Engineer: The target is a VOC domain-containing protein, or possibly one domain of it: MKRLWTIIGVDDVATSFRWYQTLLGLPPSQPAHDDFGQILDGDGTVLLCLHAWGEHDHPSLHSPAHATPGNGLLLFFRIDDFDAALERARTLVPVLDAEPGINPNTGTAEFALSDPDGYRVMISAQ

The starting antibody Fv, with heavy (HC) and light (LC) chains each numbered sequentially, is: VH: EVQLVESGGGLVQPGGSLRLSCAASGYSISSHPIHWVRQAPGKGLEWVGYNNAGYGETNYNEKFKGRFTISSDKSKNTAYLQMNSLRAEDTAVYYCSRGGTGGKLDYWGQGTLVTVSS VL: DIQMTQSPSSLSASVGDRVTITCRASQAIDRLLAWYQQKPGKAPKLLIYSTYYLRTGVPSRFSGSGSGTDFTLTISSLQPEDFATYYCQESEDYPYTFGQGTKVEIK

Predicted starting complex, target first:
Amino acid sequence: MKRLWTIIGVDDVATSFRWYQTLLGLPPSQPAHDDFGQILDGDGTVLLCLHAWGEHDHPSLHSPAHATPGNGLLLFFRIDDFDAALERARTLVPVLDAEPGINPNTGTAEFALSDPDGYRVMISAQ
Amino acid sequence: EVQLVESGGGLVQPGGSLRLSCAASGYSISSHPIHWVRQAPGKGLEWVGYNNAGYGETNYNEKFKGRFTISSDKSKNTAYLQMNSLRAEDTAVYYCSRGGTGGKLDYWGQGTLVTVSS
Amino acid sequence: DIQMTQSPSSLSASVGDRVTITCRASQAIDRLLAWYQQKPGKAPKLLIYSTYYLRTGVPSRFSGSGSGTDFTLTISSLQPEDFATYYCQESEDYPYTFGQGTKVEIK
């Protein structure tokens, strides 16, 4: 079995950690380190990893190259509590990037918003 | 705690040169770029340029290209603004600031005054 | 170059007032707008970035909104420490540009 761990660079791990926990309806907790945190689903599956910018063994995480990181990256979460997630998302941002609508390719409802660092996030019904 | 401290300002004659320093502490200048912003007395803010020591990238407001040079020294955790061919209109407080995602300037130094006058 | 035009240039208000400052970009920008507060003799202080995200430690009476070319900073109930000059700044393109500033004065 193969697993994917996506790691994104962020300005503030604690801020992003709380933001994703709120969006995804996960129990409040603390990141394991000041400079790194994992967003875990209820079964312990890693959904996303957050890493502070800085010099370390991962050159792609050293420093933001532009004001908006993640050109060509879309964080697409398929969830089982879509309506509740929409309500939580409206507490995080005053305006969504895309209001709820049906994706013609999947036939499921989805909406979009931008996280504190500008990464584009999509939430979809299953 | 992130801190930025500018130094090197002073009085200089037109046509002269000055080198400003921005000493950073509490973070590495290779993790976030340093921007230079100036403010003439009683005026608003004007972006001068930045250096991203992590990628070795520098960019300038075209207005200053050829006269100002922005650089950094990672070993001293310090950014520099070299100003040449100074004119009276270059009189301003010069700030350095840390850049982050979203194009934000989240930490600022106290500023250093450059006065260009006979 | 993107030009940022703030309005009003200055305003007088009383403690407790709701204050609204607007910033207009010469072309559409994609939420890449920040707001700064500056008091006399001090460096600017970041309040809001990416249109609506508050910098940690900034009071919740500050909020930001807008899209396209029109952006707004709102102070819901003005406090004595809020009398200052406010600047918007775009980061869509180089050079980064600031609005000319809005001075908020006690009435």

Analyst: All structures and outcomes here are predictions from a structural model, plausible but not verified by measurement.

Engineer: What does LC Tyr94Leu, in CDR-L3, do?

Analyst: It outperforms the starting design in silico and becomes the running best. The tyrosine has no consistent contact with the target, whereas leucine packs against target His66. HC Tyr50 now also packs and hydrogen-bonds with that histidine, and HC Pro33 meets target Pro64, though a few HC contacts elsewhere fade. The smaller side chain may let this target loop settle between the two chains.

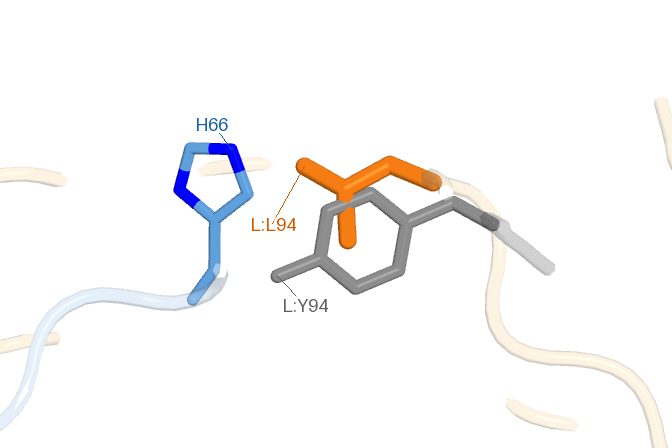
LC Tyr94Leu beside target His66, with the old side chain in gray, the new one in orange and target residues in blue. Each close-up shows one of several predicted models, with close polar atoms joined by dashes; some don't hold up in repeat predictions, and the text doesn't count them.

Engineer: With Leu94 carried forward, what about HC Gly100Asp in CDR-H3?

Analyst: It ranks far lower, and the model cannot place the antibody reliably. The glycine lies at the edge of contact with target Asp11 and Pro64. Aspartate would put a negative charge near Asp11, so repulsion is a plausible cause.

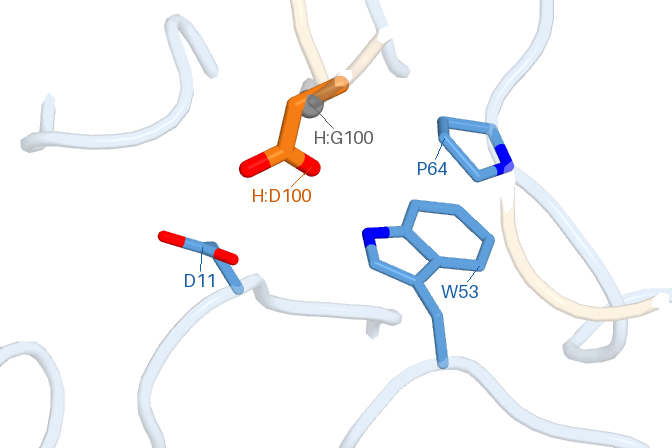
HC Gly100Asp with target Asp11, Trp53 and Pro64.

Engineer: And HC Pro33Arg, in CDR-H1?

Analyst: That comes out behind the running best in the prediction. Arginine trades proline's packing on target Pro64 for a hydrogen bond to the backbone of target Ala65. HC Thr101 gains some packing, but HC Tyr50 loses its hold on target His66. The long side chain probably unsettles the fit around this loop.

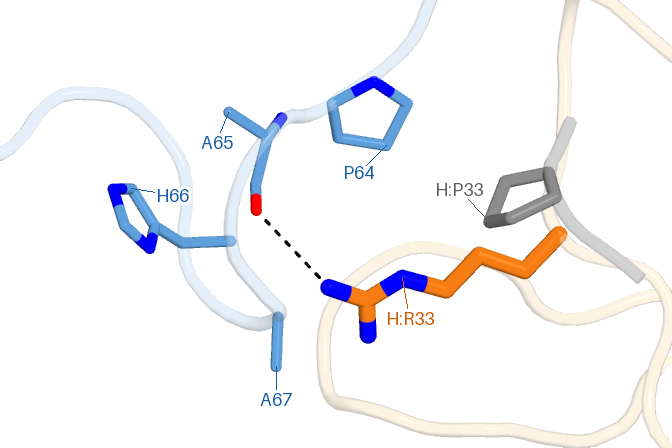
HC Pro33Arg with target Pro64, Ala65, His66 and Ala67.

Engineer: How does HC Pro33Ile + HC Thr101Ser + HC Gly102Asn + LC Tyr53Thr fare?

Analyst: It scores far below the running best, with no dependable binding geometry. Pro33 normally rests on target Pro64, while Gly102 only grazes target Pro69. Thr101 hydrogen-bonds to target Asp11, Trp53 and Asp117, and LC Tyr53, in CDR-L2, to target Trp19 and the Ser114 backbone. Well-connected residues on both chains change together, so no single mutation can be blamed.

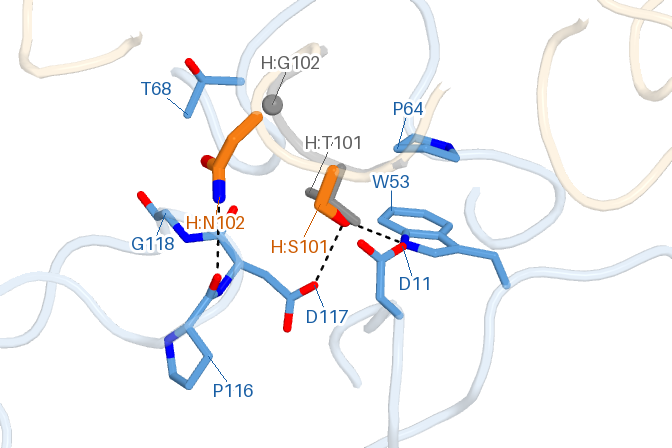
HC Thr101Ser + HC Gly102Asn with target residues including Asp11, Trp53, Pro64 and Asp117.

Engineer: What happens with LC Tyr53Phe alone?

Analyst: It is predicted to be damaging. Phenylalanine still packs on target Asp115 and Pro116 and rests against Trp19, but without the hydroxyl it cannot hydrogen-bond to Trp19 or the Ser114 backbone. Neighboring LC Tyr52 also slips off target Val95. This site appears to need the polar tip as well as the ring.

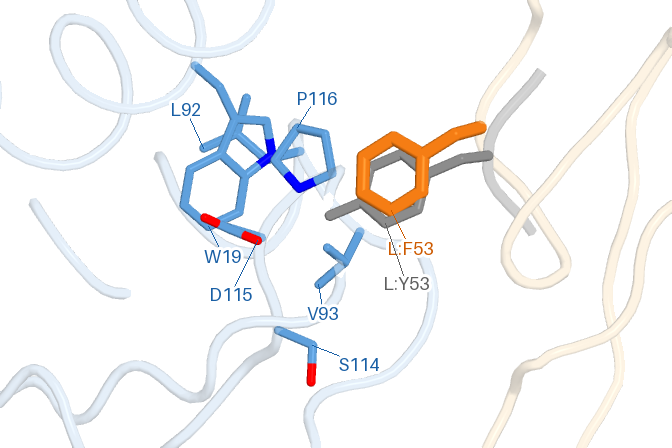
LC Tyr53Phe with target residues including Trp19, Ser114, Asp115 and Pro116.

Engineer: What about HC Tyr50Arg, in CDR-H2?

Analyst: The variant underperforms the running best in silico. Tyrosine both packs and hydrogen-bonds with target His66, while arginine does neither and merely brushes target Ala65. A flexible, charged side chain seems a poor substitute for a ring beside that histidine.

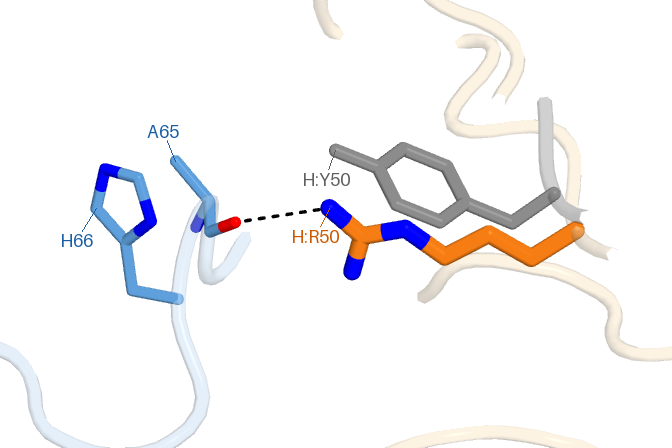
HC Tyr50Arg with target Ala65 and His66.

Engineer: And HC Tyr55Glu, in the same loop?

Analyst: It is predicted to be tolerated, ranking about level, so the running best stays. Tyrosine's hydrogen bond to the backbone of target Ser63 goes, and glutamate only skims target Pro59, His62 and Ser63. That bond apparently contributes little here.

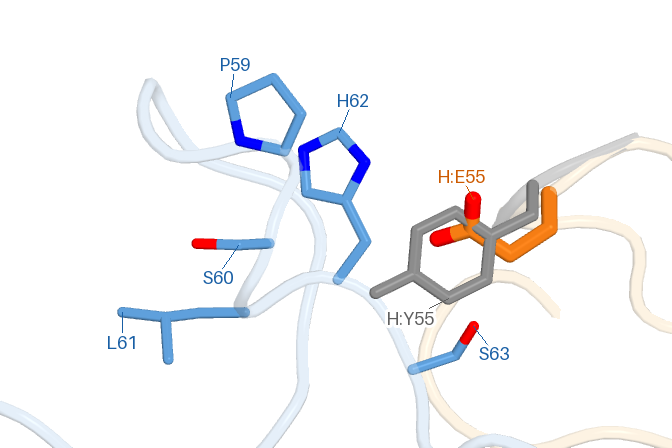
HC Tyr55Glu with the target stretch from Pro59 to Ser63.

Engineer: How about HC Pro33Phe + LC Asp30Tyr + LC Tyr53Phe + LC Glu92Arg?

Analyst: This ranks far lower, and the predicted arrangement of the complex is too uncertain to read. The mutations remove LC Asp30, which forms a salt bridge with target Arg120, and the useful LC Tyr53 hydroxyl. They also put a bulky ring where HC Pro33 meets target Pro64 and reverse a charge near target Thr68. Tyr53Phe is unfavorable alone, but the other mutations' shares cannot be separated.

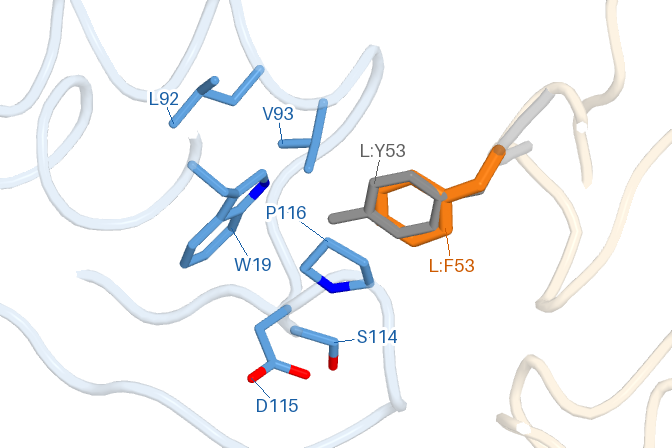
LC Tyr53Phe, with the variant laid onto the earlier design's pose, near target Trp19, Ser114, Asp115 and Pro116.

Engineer: What comes of HC Tyr55Phe + HC Gly100Lys + HC Gly102Leu + LC Leu32Phe?

Analyst: It scores below the running best. Phe55 swaps a hydrogen bond for packing along target Ser63 to Ala65, and Lys100 packs on target Asp11. Leu102 touches target Asp117 and makes a backbone hydrogen bond with target Ala67, while LC Phe32 rests on target Thr68 as leucine does. However, HC His32 and Pro33 leave target Pro64, and HC Tyr50 loses its hydrogen bond to target His66. Those losses may outweigh the added contacts.

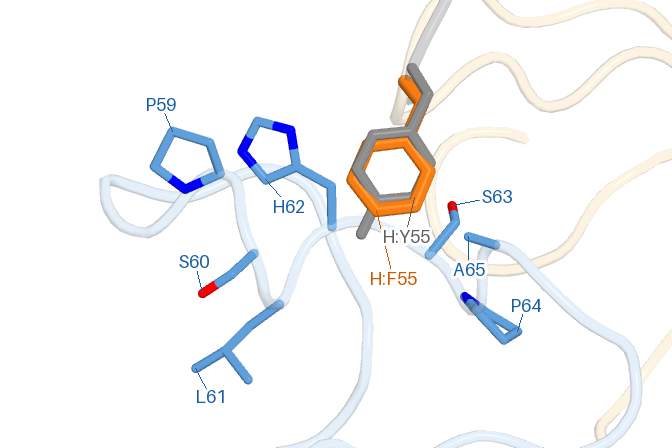
HC Tyr55Phe with the target stretch from Pro59 to Ala65.

Engineer: And HC Tyr55Asn + HC Thr101Leu + LC Tyr49Ile + LC Tyr53Leu?

Analyst: The variant comes out far behind, and the model settles on no trustworthy placement. Leucine cannot make the side-chain hydrogen bonds of HC Thr101 or LC Tyr53. Both LC tyrosines, including framework Tyr49, normally pack on target Pro116. These changes seem likelier causes than the one at tolerant HC position 55, though none is isolated.

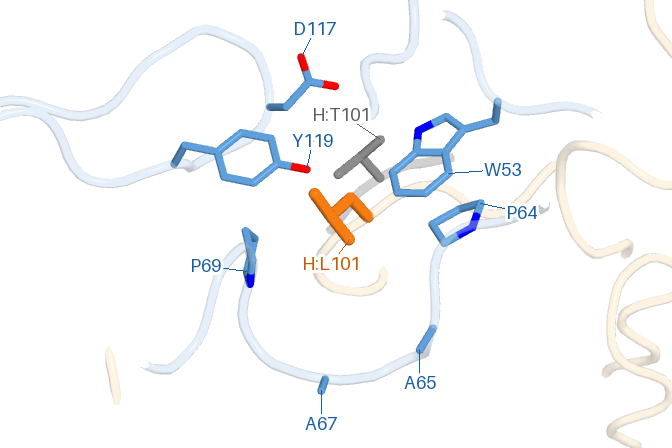
HC Thr101Leu with target residues including Trp53, Pro64, Pro69 and Asp117.

Engineer: What does HC Tyr55Lys do?

Analyst: It ranks about even with the running best, which is retained. Lysine packs on target Ala65 in place of the hydrogen bond to the target Ser63 backbone. Since either charge is tolerated, this position probably matters little in the current design.

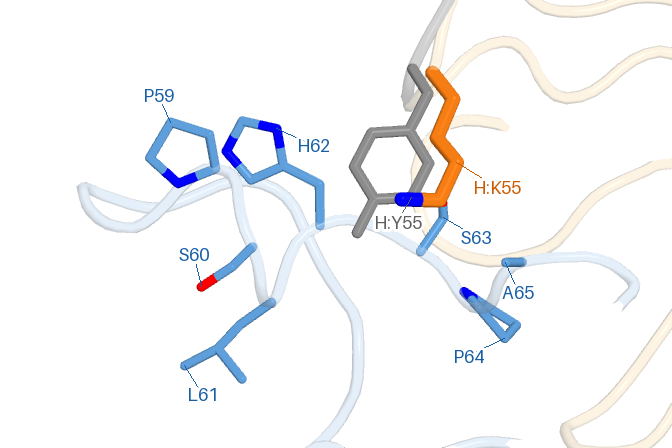
HC Tyr55Lys with the target stretch from Pro59 to Ala65.

Engineer: What about HC His32Arg, in CDR-H1?

Analyst: It is predicted to be advantageous and becomes the running best. Histidine hydrogen-bonds to target Asp11 and packs on target Trp53 and Pro64. Arginine gives up Trp53 but forms a salt bridge with Asp11, packs against it and hydrogen-bonds to its backbone. HC Thr101 and Lys104 also close in on Asp11. A long, positive side chain appears well matched to this acidic spot.

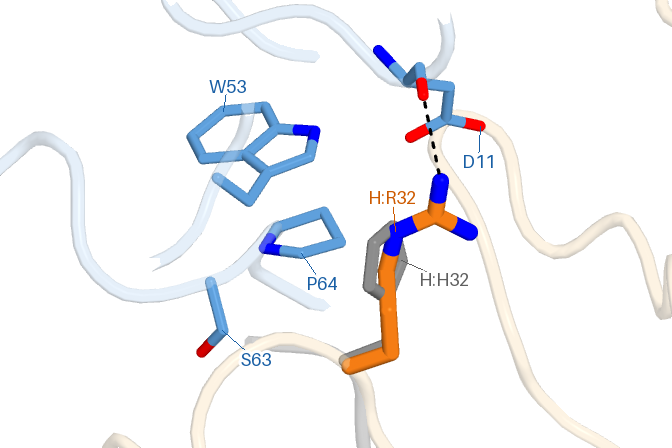
HC His32Arg with target Asp11, Trp53, Ser63 and Pro64.

Engineer: Keeping Arg32, how does HC Asn52Leu + LC Thr51Ala + LC Arg55His + LC Tyr96Trp fare?

Analyst: It ranks higher and takes over as the running best. Leu52 replaces hydrogen bonds to target Ser63 and the Pro64 backbone with packing on Ser63 and Ala65. LC Trp96 packs on target His66, which the tyrosine scarcely reaches. HC Pro33 shifts from Pro64 to Ala65, HC Tyr50 joins it there, and HC Tyr55 hydrogen-bonds to the target Gly54 backbone. LC positions 51 and 55 have no lasting target contact before or after. Better packing around Ala65 and His66 may explain the gain, but the credit belongs to the set.

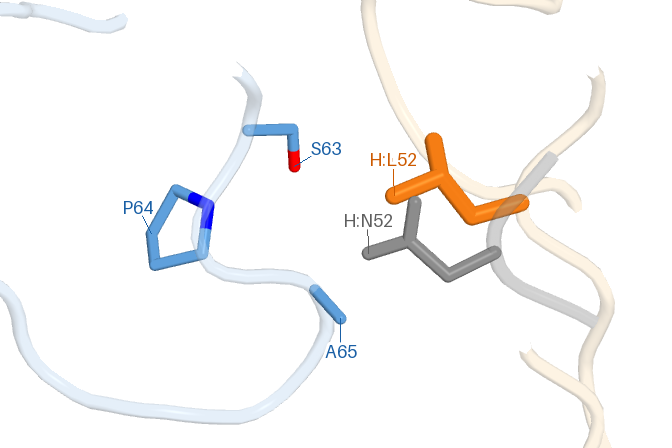
HC Asn52Leu with target Ser63, Pro64 and Ala65.

Engineer: From that design, what about HC Leu52Gln + HC Tyr55Phe + LC Tyr53Leu + LC Leu94Ile?

Analyst: It underperforms by a large margin in silico. Gln52 hardly reaches target Ser63, and Phe55 still packs on target His62 but loses the hydrogen bonds to it and to Gly54. LC Leu53 keeps only target Pro116. LC Ile94 comes away from target His66, and HC Tyr50 stops packing there too. Several patches erode together, so the cost cannot be assigned to one mutation.

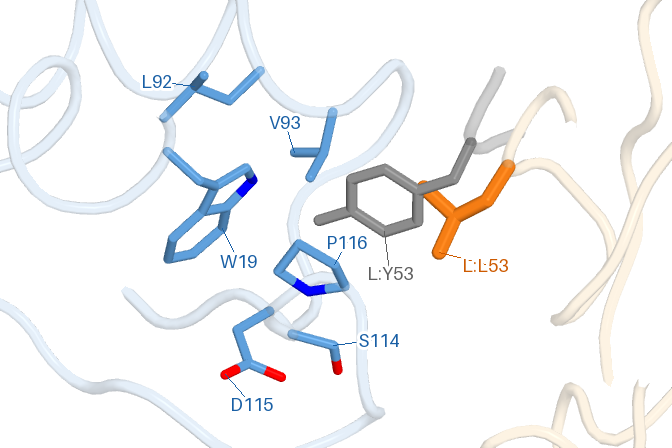
LC Tyr53Leu with target residues including Trp19, Ser114, Asp115 and Pro116.

Engineer: Which design is best overall?

Analyst: The one carrying HC His32Arg + HC Asn52Leu + LC Thr51Ala + LC Arg55His + LC Tyr94Leu + LC Tyr96Trp. It ranks far above the start, with a confidently predicted interface: VH: EVQLVESGGGLVQPGGSLRLSCAASGYSISSRPIHWVRQAPGKGLEWVGYNLAGYGETNYNEKFKGRFTISSDKSKNTAYLQMNSLRAEDTAVYYCSRGGTGGKLDYWGQGTLVTVSS VL: DIQMTQSPSSLSASVGDRVTITCRASQAIDRLLAWYQQKPGKAPKLLIYSAYYLHTGVPSRFSGSGSGTDFTLTISSLQPEDFATYYCQESEDLPWTFGQGTKVEIK

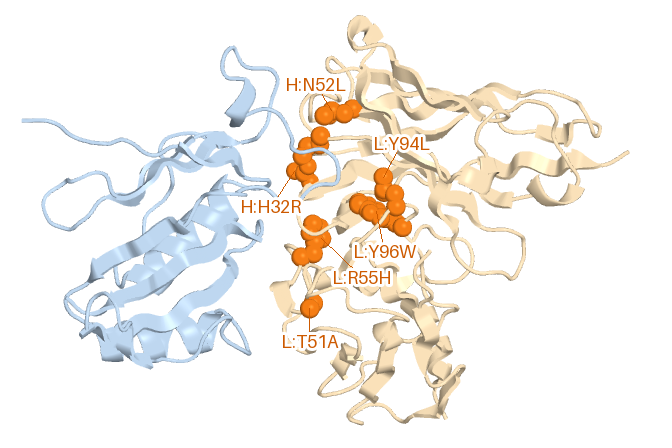
The whole final complex, with the target in pale blue, the binder in pale orange and side chains that differ from the start as orange spheres.

Engineer: So what does this target want from a binder?

Analyst: Around target Asp11, the predictions favor positive and hydrogen-bonding side chains: HC Arg32, alongside the retained Lys104 and Thr101. On target Ser63 to His66, they favor nonpolar and aromatic packing from HC Pro33, HC Tyr50 and LC Leu94, with HC Leu52 and LC Trp96 supported only as part of a set. At target Trp19 and Ser114 to Pro116, they favor LC Tyr53 with its hydroxyl intact. Salt bridges from HC Lys74 to target Glu55 and LC Arg31 to target Asp97 persist, though their value is untested.

HC position 55 accepts either charge in the earlier setting, before its tyrosine makes new contacts. The predictions argue against aspartate at HC 100, arginine at HC 33 or 50, and replacing several well-connected residues at once.